Side-chain swaps in a minibinder against a MarR family regulator

The target was a MarR family transcriptional regulator from Hylemonella gracilis. Its site consisted mainly of helical surfaces and an extended loop.

Target sequence: MPPAEQAFELIHAIMHLHRAQQLRGLPEGPSELSHMEGKALGFIARHPGATQSELVTRSRRDKAQIARLIGHLRERGLIETQVDAQDRRSQRLQLSAAGQRLHETQQERWRKLARQGMASLSAEENRLLVALLQKVEQSLREDADTGNA

Starting 93-residue minibinder: GSESYEELVDFLTELHLEGAASLSDKKPPSDYYYNPEKLAEKLKKKLPNFSDKKINRLVFAFRNGVEEDADEYPFNEEAARKTAKRVLDLVLQ

A model of the two together, with the target as the first chain:
Amino acid sequence: MPPAEQAFELIHAIMHLHRAQQLRGLPEGPSELSHMEGKALGFIARHPGATQSELVTRSRRDKAQIARLIGHLRERGLIETQVDAQDRRSQRLQLSAAGQRLHETQQERWRKLARQGMASLSAEENRLLVALLQKVEQSLREDADTGNA
Amino acid sequence: GSESYEELVDFLTELHLEGAASLSDKKPPSDYYYNPEKLAEKLKKKLPNFSDKKINRLVFAFRNGVEEDADEYPFNEEAARKTAKRVLDLVLQ
């Protein structure tokens, strides 16, 4: 099997194992954040006061999907919103105290899983792996955007 | 056996299409993707023999599966069905 084909087969196998690992580590109850919810809270944590439009751009997701996500996160008490004075159709976002705690808890869980999954690699090997995966990711993103050039 | 599995895949496929975005000419009656408690209640009714632990795992895996498809693929039944099978298989193993 050619190395490129073997690499993609390994990526699929790794994702399957990673998903199984995540399921084993879940807390009780259905309140756990989805990956998209977790990414949204992380973005807001790093950029308090960022607009909903900035989150749409960052996520590369449909505007309506992000609007529904934000509404749901607010309903759960995990974020607070304020109308943007310069664009009243946009909202500025901040984590609530509860949102901050949940974000920190989930971040620690994912850090632990990442350390466990990469434990056989040296720090240098991990840095190289990240660089190689970023090159592949960028290439796939550019292929998706080929109609823009 | 396989009929029960295929019925569950069909159910999850329909729910996936409903939850990922309203691509039909009409809005879905509810947004189960964005409300994990409502999703859990619906799954418990469909799967009365699943433990609360299995239901929680299914809620988590289902919601993440919808997210993985929604930003790269337009909705189509074949993609949703493939994801539904993967999600169910993860929970059943």

On the target, the site ran from a helix bearing R19 and L23, through the loop from L26 to S34, into H35, M36 and E37. It also took in R61 and a basic helical face formed by Q65, R68, H72 and R76. Every structure, and every gain or loss described here, was computed rather than measured.

The starting binder made most of its contacts through helix 3. Its F60 lay against target L23 and L26, while its R63, E68 and D71 formed salt bridges with target E37, R19 and R61, respectively. All swaps were made in the binder, each set on the best design so far.

The first design, Y34G/A70L, outperformed the start in silico. In helix 3, A70 had only grazed target Q65, and the larger leucine packed against it. Glycine at loop position 34 gave up the tyrosine's packing with target R68 and H72, but binder D31 gained a hydrogen bond to that histidine and binder Y33 settled against it. Either the added packing or the rearranged loop contacts could have helped, and both swaps were carried forward.

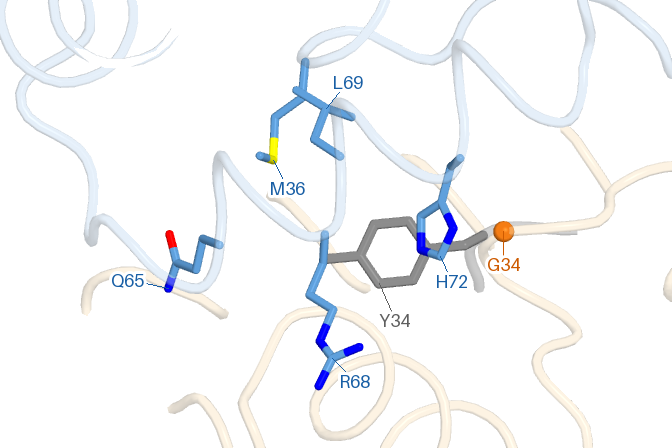
Y34G near target M36, R68 and H72, with the old side chain in gray, the new residue in orange and target residues in blue. These views use one predicted model apiece and draw its polar contacts as dashes; the description keeps to bonds found in a majority of the models.

E14Y/D31E gave weaker predicted binding than the best design so far. Position 14, in helix 1, made no lasting target contact as either residue. In the loop, the longer E31 lost the hydrogen bond from D31 to target H72, and a new backbone bond from binder K27 to target R68 apparently did not compensate.

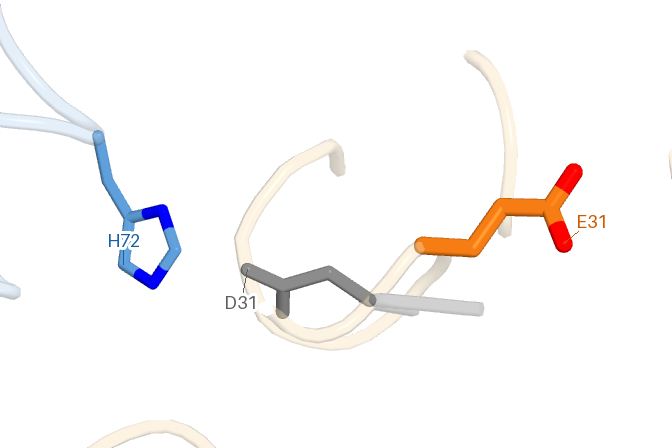
D31E beside target H72.

A61R/E68D underperformed by a wide margin in silico, and the binder could not be placed reliably. In helix 3, A61 had sat at the edge of target L23 and E68 had paired with target R19. Arginine may have crowded the first position, or aspartate fallen short at the second.

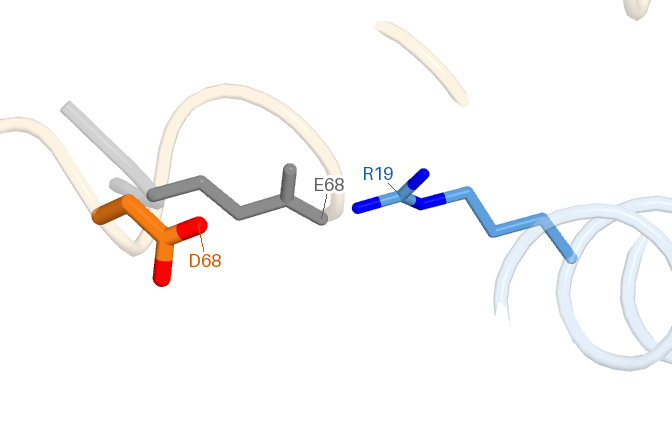
E68D and target R19, with the variant overlaid on the earlier design's pose.

With S22E/K26E/E68D, predicted binding was weaker. In helix 1, E22 turned the serine's glancing contacts into hydrogen bonds with target R68 and H72, although binder D31 lost its own bond to the histidine. Loop position 26 stayed out of contact. The shorter D68 no longer formed the salt bridge to target R19, a plausible cause of the decline.

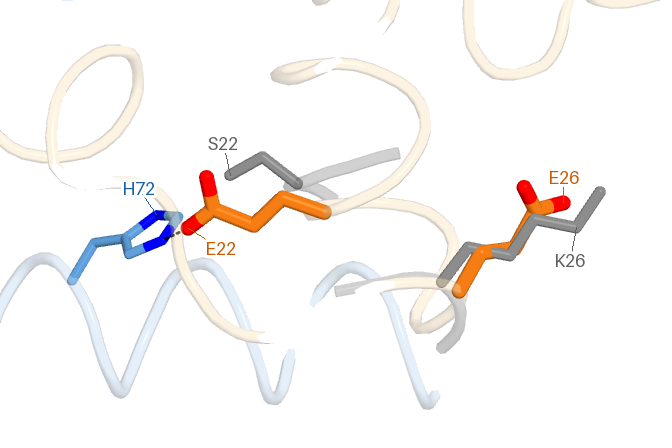
S22E and K26E, shown with target H72.

R57Y/R63Q made predicted binding much weaker and left no trustworthy model of the complex. In helix 3, R57 had hydrogen-bonded to the backbone of target L23, and R63 had paired with target E37. Tyrosine offers a different bonding geometry and glutamine has no charge, so either replacement could have removed an anchor.

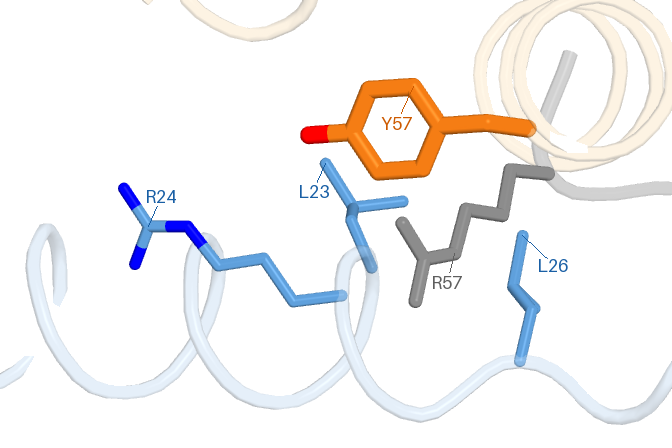
R57Y among target L23, R24 and L26.

D25E/R63Y also underperformed badly in silico, with the binder's placement uncertain. Loop residue D25 had only brushed target A64 and R68. Losing the R63 salt bridge to target E37 seemed the likelier cause, though neither R63 swap was tested alone.

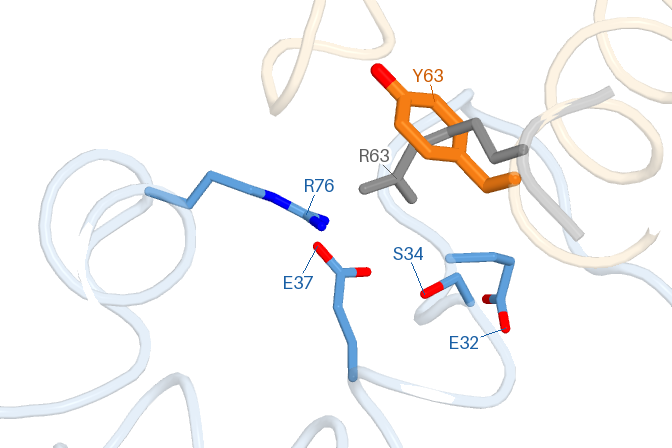
R63Y with target E32, S34, E37 and R76, superimposed on the earlier design's pose.

For N64H/L70V, predicted binding was far weaker and no dependable complex emerged. N64 had hydrogen-bonded to the backbone of target H35, and L70 had rested on target Q65. A bulkier ring at one helix 3 position and a shorter, beta-branched side chain at the other may have disturbed these contacts.

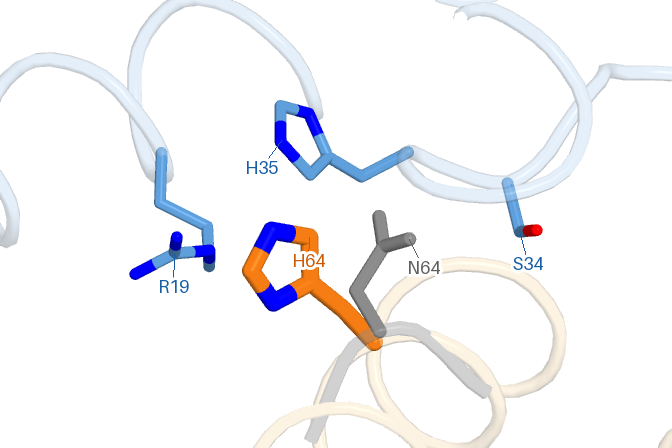
N64H near target R19, S34 and H35.

The P36L/N56L/Q93Y design greatly underperformed in silico and could not be positioned with confidence. Beforehand, P36 in helix 2 had touched target R76, N56 in helix 3 had lain against target G29, and the terminal Q93 had skimmed target H16 and A20. Leucine may have suited the target loop's polar backbone less than asparagine did, but the three effects could not be separated.

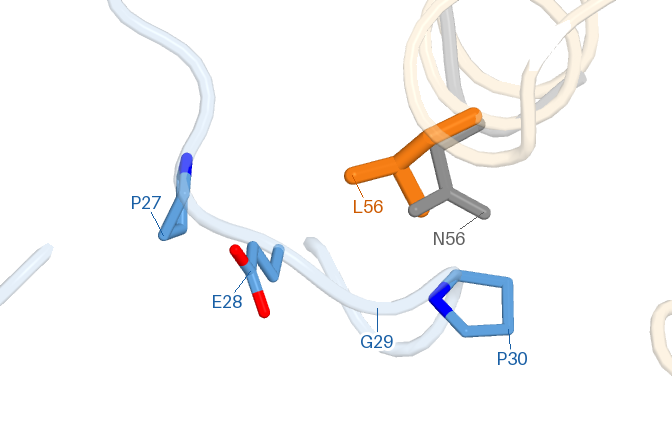
N56L beside the target loop from P27 to P30, overlaid on the earlier design's pose.

E37L/N64L/Q93L gave much weaker predicted binding. In helix 2, L37 pressed more closely on target P30 than the glutamate had, while position 93 remained peripheral. L64 packed against target R19 and H35 but lost the hydrogen bond to the latter's backbone. This suggested that added hydrophobic contact was a poor substitute for that bond.

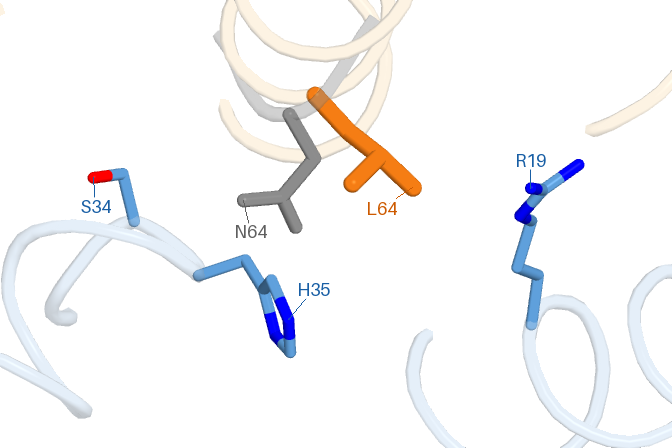
N64L with target R19, S34 and H35.

S24N/A79V underperformed the best design so far in silico. In helix 1, N24 kept the serine's backbone bond to target R68 and added a hydrogen bond to target Q65. Position 79, in helix 4, had no persistent target contact before or after. The contacts did not explain the loss.

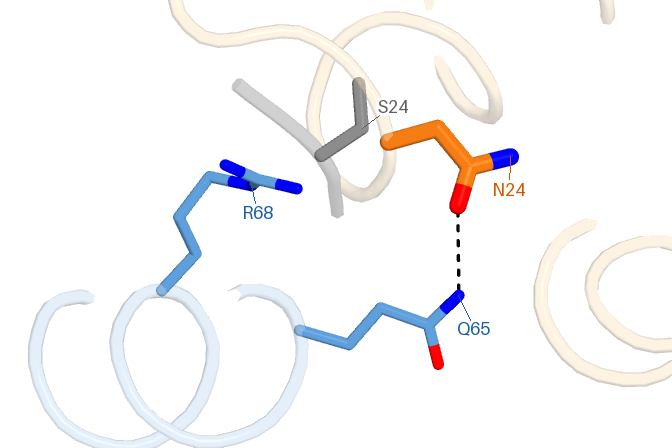
S24N beside target Q65 and R68.

After D25E/L70W, predicted binding was weaker. Tryptophan preserved the packing on target Q65 and added a backbone hydrogen bond to it, whereas E25 lost the aspartate's faint contact with target A64 and R68. Binder L23 gained contact with target R68, but binder L90 came away from target R19. The large ring may have shifted the interface at the expense of helix 4.

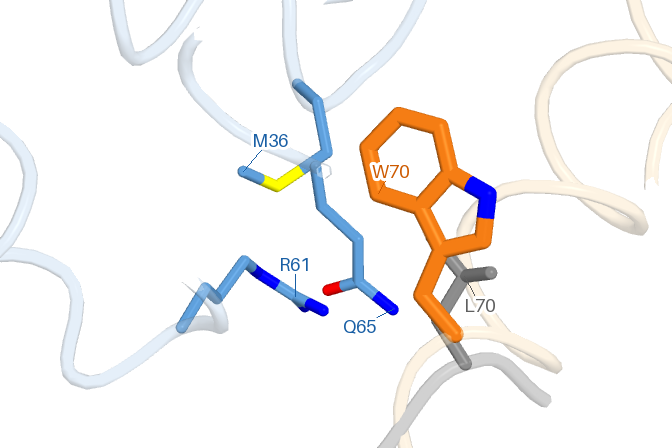
L70W among target M36, R61 and Q65.

D31N/Q93H underperformed heavily in silico. N31 retained the hydrogen bond to target H72, H93 lost the glutamine's marginal contacts, and binder L90 again left target R19. These modest changes did not account for so large a drop.

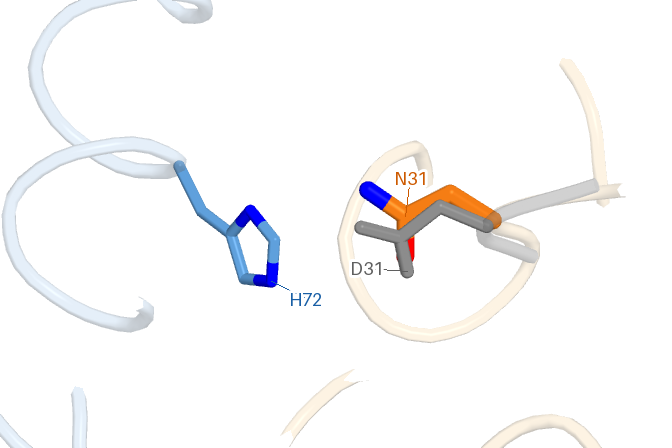
D31N next to target H72.

L23E/E37S/L90V led to far weaker predicted binding, without a reliable bound structure. Binder L23, in helix 1, had lightly touched the target helix from A64 to H72, and binder E37 had bordered target P30 and S31. L90 had packed against target R19 and A20. A charge at position 23 or reduced reach at position 90 could each have been costly.

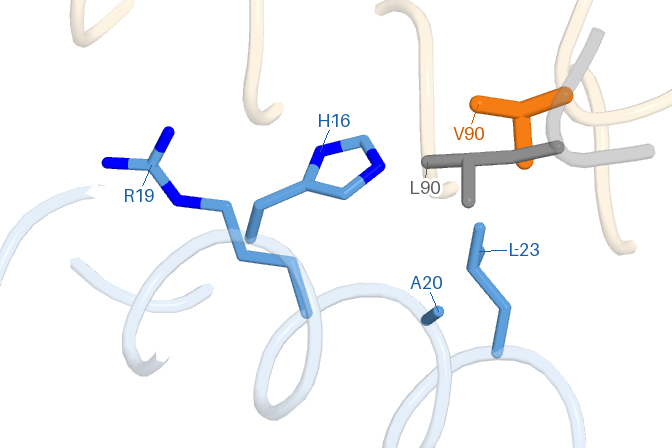
L90V with target H16, R19, A20 and L23.

L23V/G34E/E37M likewise underperformed sharply in silico, and its binding geometry was unresolved. All three original residues had made only light target contacts, so the cause may have lain in the binder's own shape. Valine favors helices less than leucine does, and glutamate restricts a loop more than glycine.

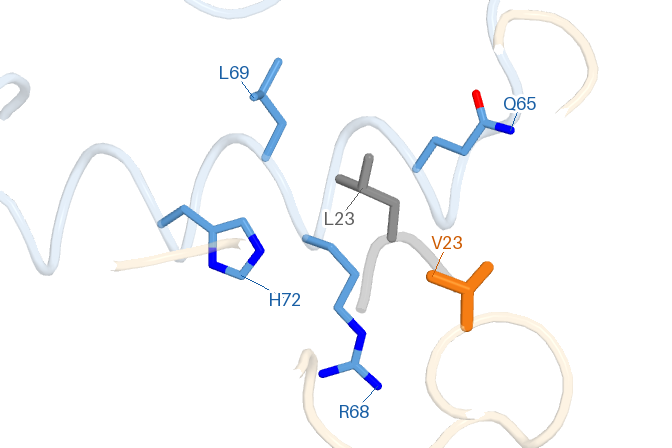
L23V facing target Q65, R68, L69 and H72, placed on the earlier design's pose.

With L8I/S22E/S24N, predicted binding was stronger. All three swaps lay in helix 1, where position 8 had no regular target contact either way. Where S22 had hardly reached the target, E22 packed against and hydrogen-bonded with target R68 and H72. N24 exchanged a backbone bond to target R68 for a hydrogen bond to target Q65. Binder D31 lost its bond to target H72, but the binder loop gathered around target R68 through a D25 salt bridge, a K27 backbone bond and P29 packing.

S22E and S24N had each appeared in a weaker design, which suggested that their earlier partners had been harmful or that the benefit needed this combination. All three swaps were carried forward.

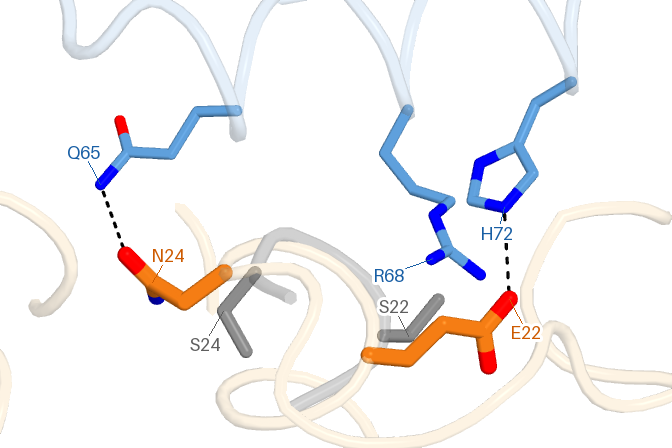
S22E and S24N with target Q65, R68 and H72.

F62V/E68D underperformed this new best design in silico. D68 kept the salt bridge to target R19 this time, and position 62 in helix 3 remained off the interface. However, binder F60 lost contact with target Q22, as did binder R86 with target R19. The smaller side chains may have altered how helices 3 and 4 sat.

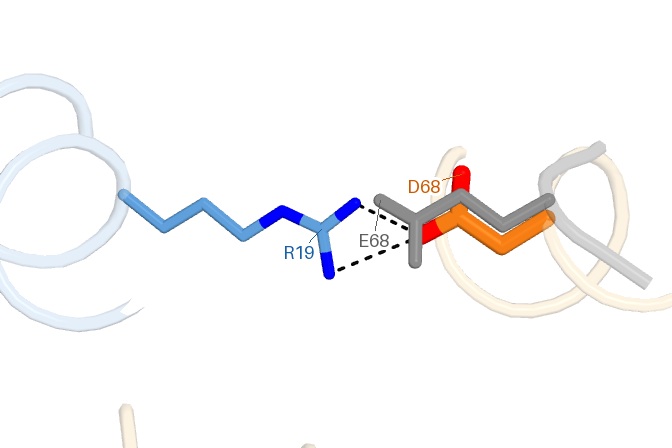
E68D opposite target R19.

S30N/Y73K weakened predicted binding. Neither loop position engaged the target steadily before or after, yet target R68 lost its packing with binder E22 and P29 and its bond to binder K27. An indirect disturbance of the loop around position 30 was one possible explanation.

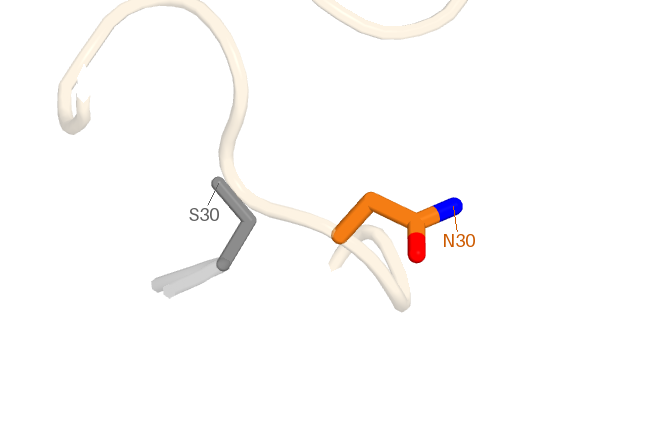
S30N, with no target residue near enough to be drawn.

K26E/E68D also underperformed in silico. Position 26 again made no lasting contact, while D68 only grazed target R19 instead of forming a salt bridge, and binder R86 stopped packing on that arginine. Aspartate appeared to reach it less dependably than glutamate, although E68D was never tested alone.

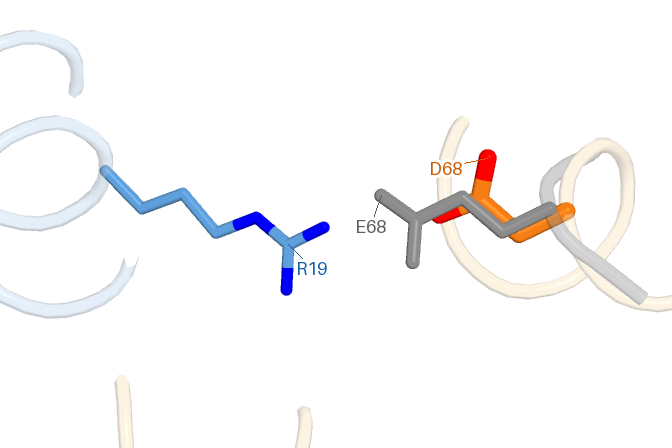
E68D alongside target R19.

The best design overall was L8I/S22E/S24N/Y34G/A70L. It far outperformed the start in silico, and its interface was predicted with confidence.

Final sequence: GSESYEEIVDFLTELHLEGAAELNDKKPPSDYYGNPEKLAEKLKKKLPNFSDKKINRLVFAFRNGVEEDLDEYPFNEEAARKTAKRVLDLVLQ

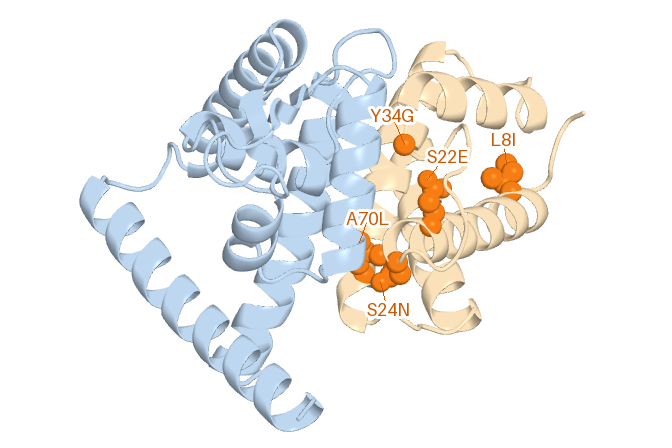
The final complex, with the target in pale blue, the binder in pale orange and side chains that differ from the start as orange spheres.

The predictions favored a binder whose helix 3 combined a hydrophobic anchor with well-placed polar groups. An aromatic F60 covered target L23 and L26, while binder N56, R57, N64 and E67 hydrogen-bonded to the target backbone. A positive R63 met target E37, and acidic E68 and D71 met target R19 and R61. Leucines at binder positions 70 and 90 supplied packing on target Q65 and around target A20. On the basic face, the preferred arrangement was acidic and polar, with binder E22, N24 and D25 engaging target Q65, R68 and H72, alongside leucine at binder position 23 and glycine at 34.

The predictions disfavored designs that replaced the binder's R57, R63, N56 or N64, shortened its E68, or exchanged its leucines at 23, 70 or 90. Because those swaps always came with others, each is a caution rather than an isolated effect. Overall, the models favored preserving the polar anchors of helix 3 while adding complementary contacts around target R68 and H72.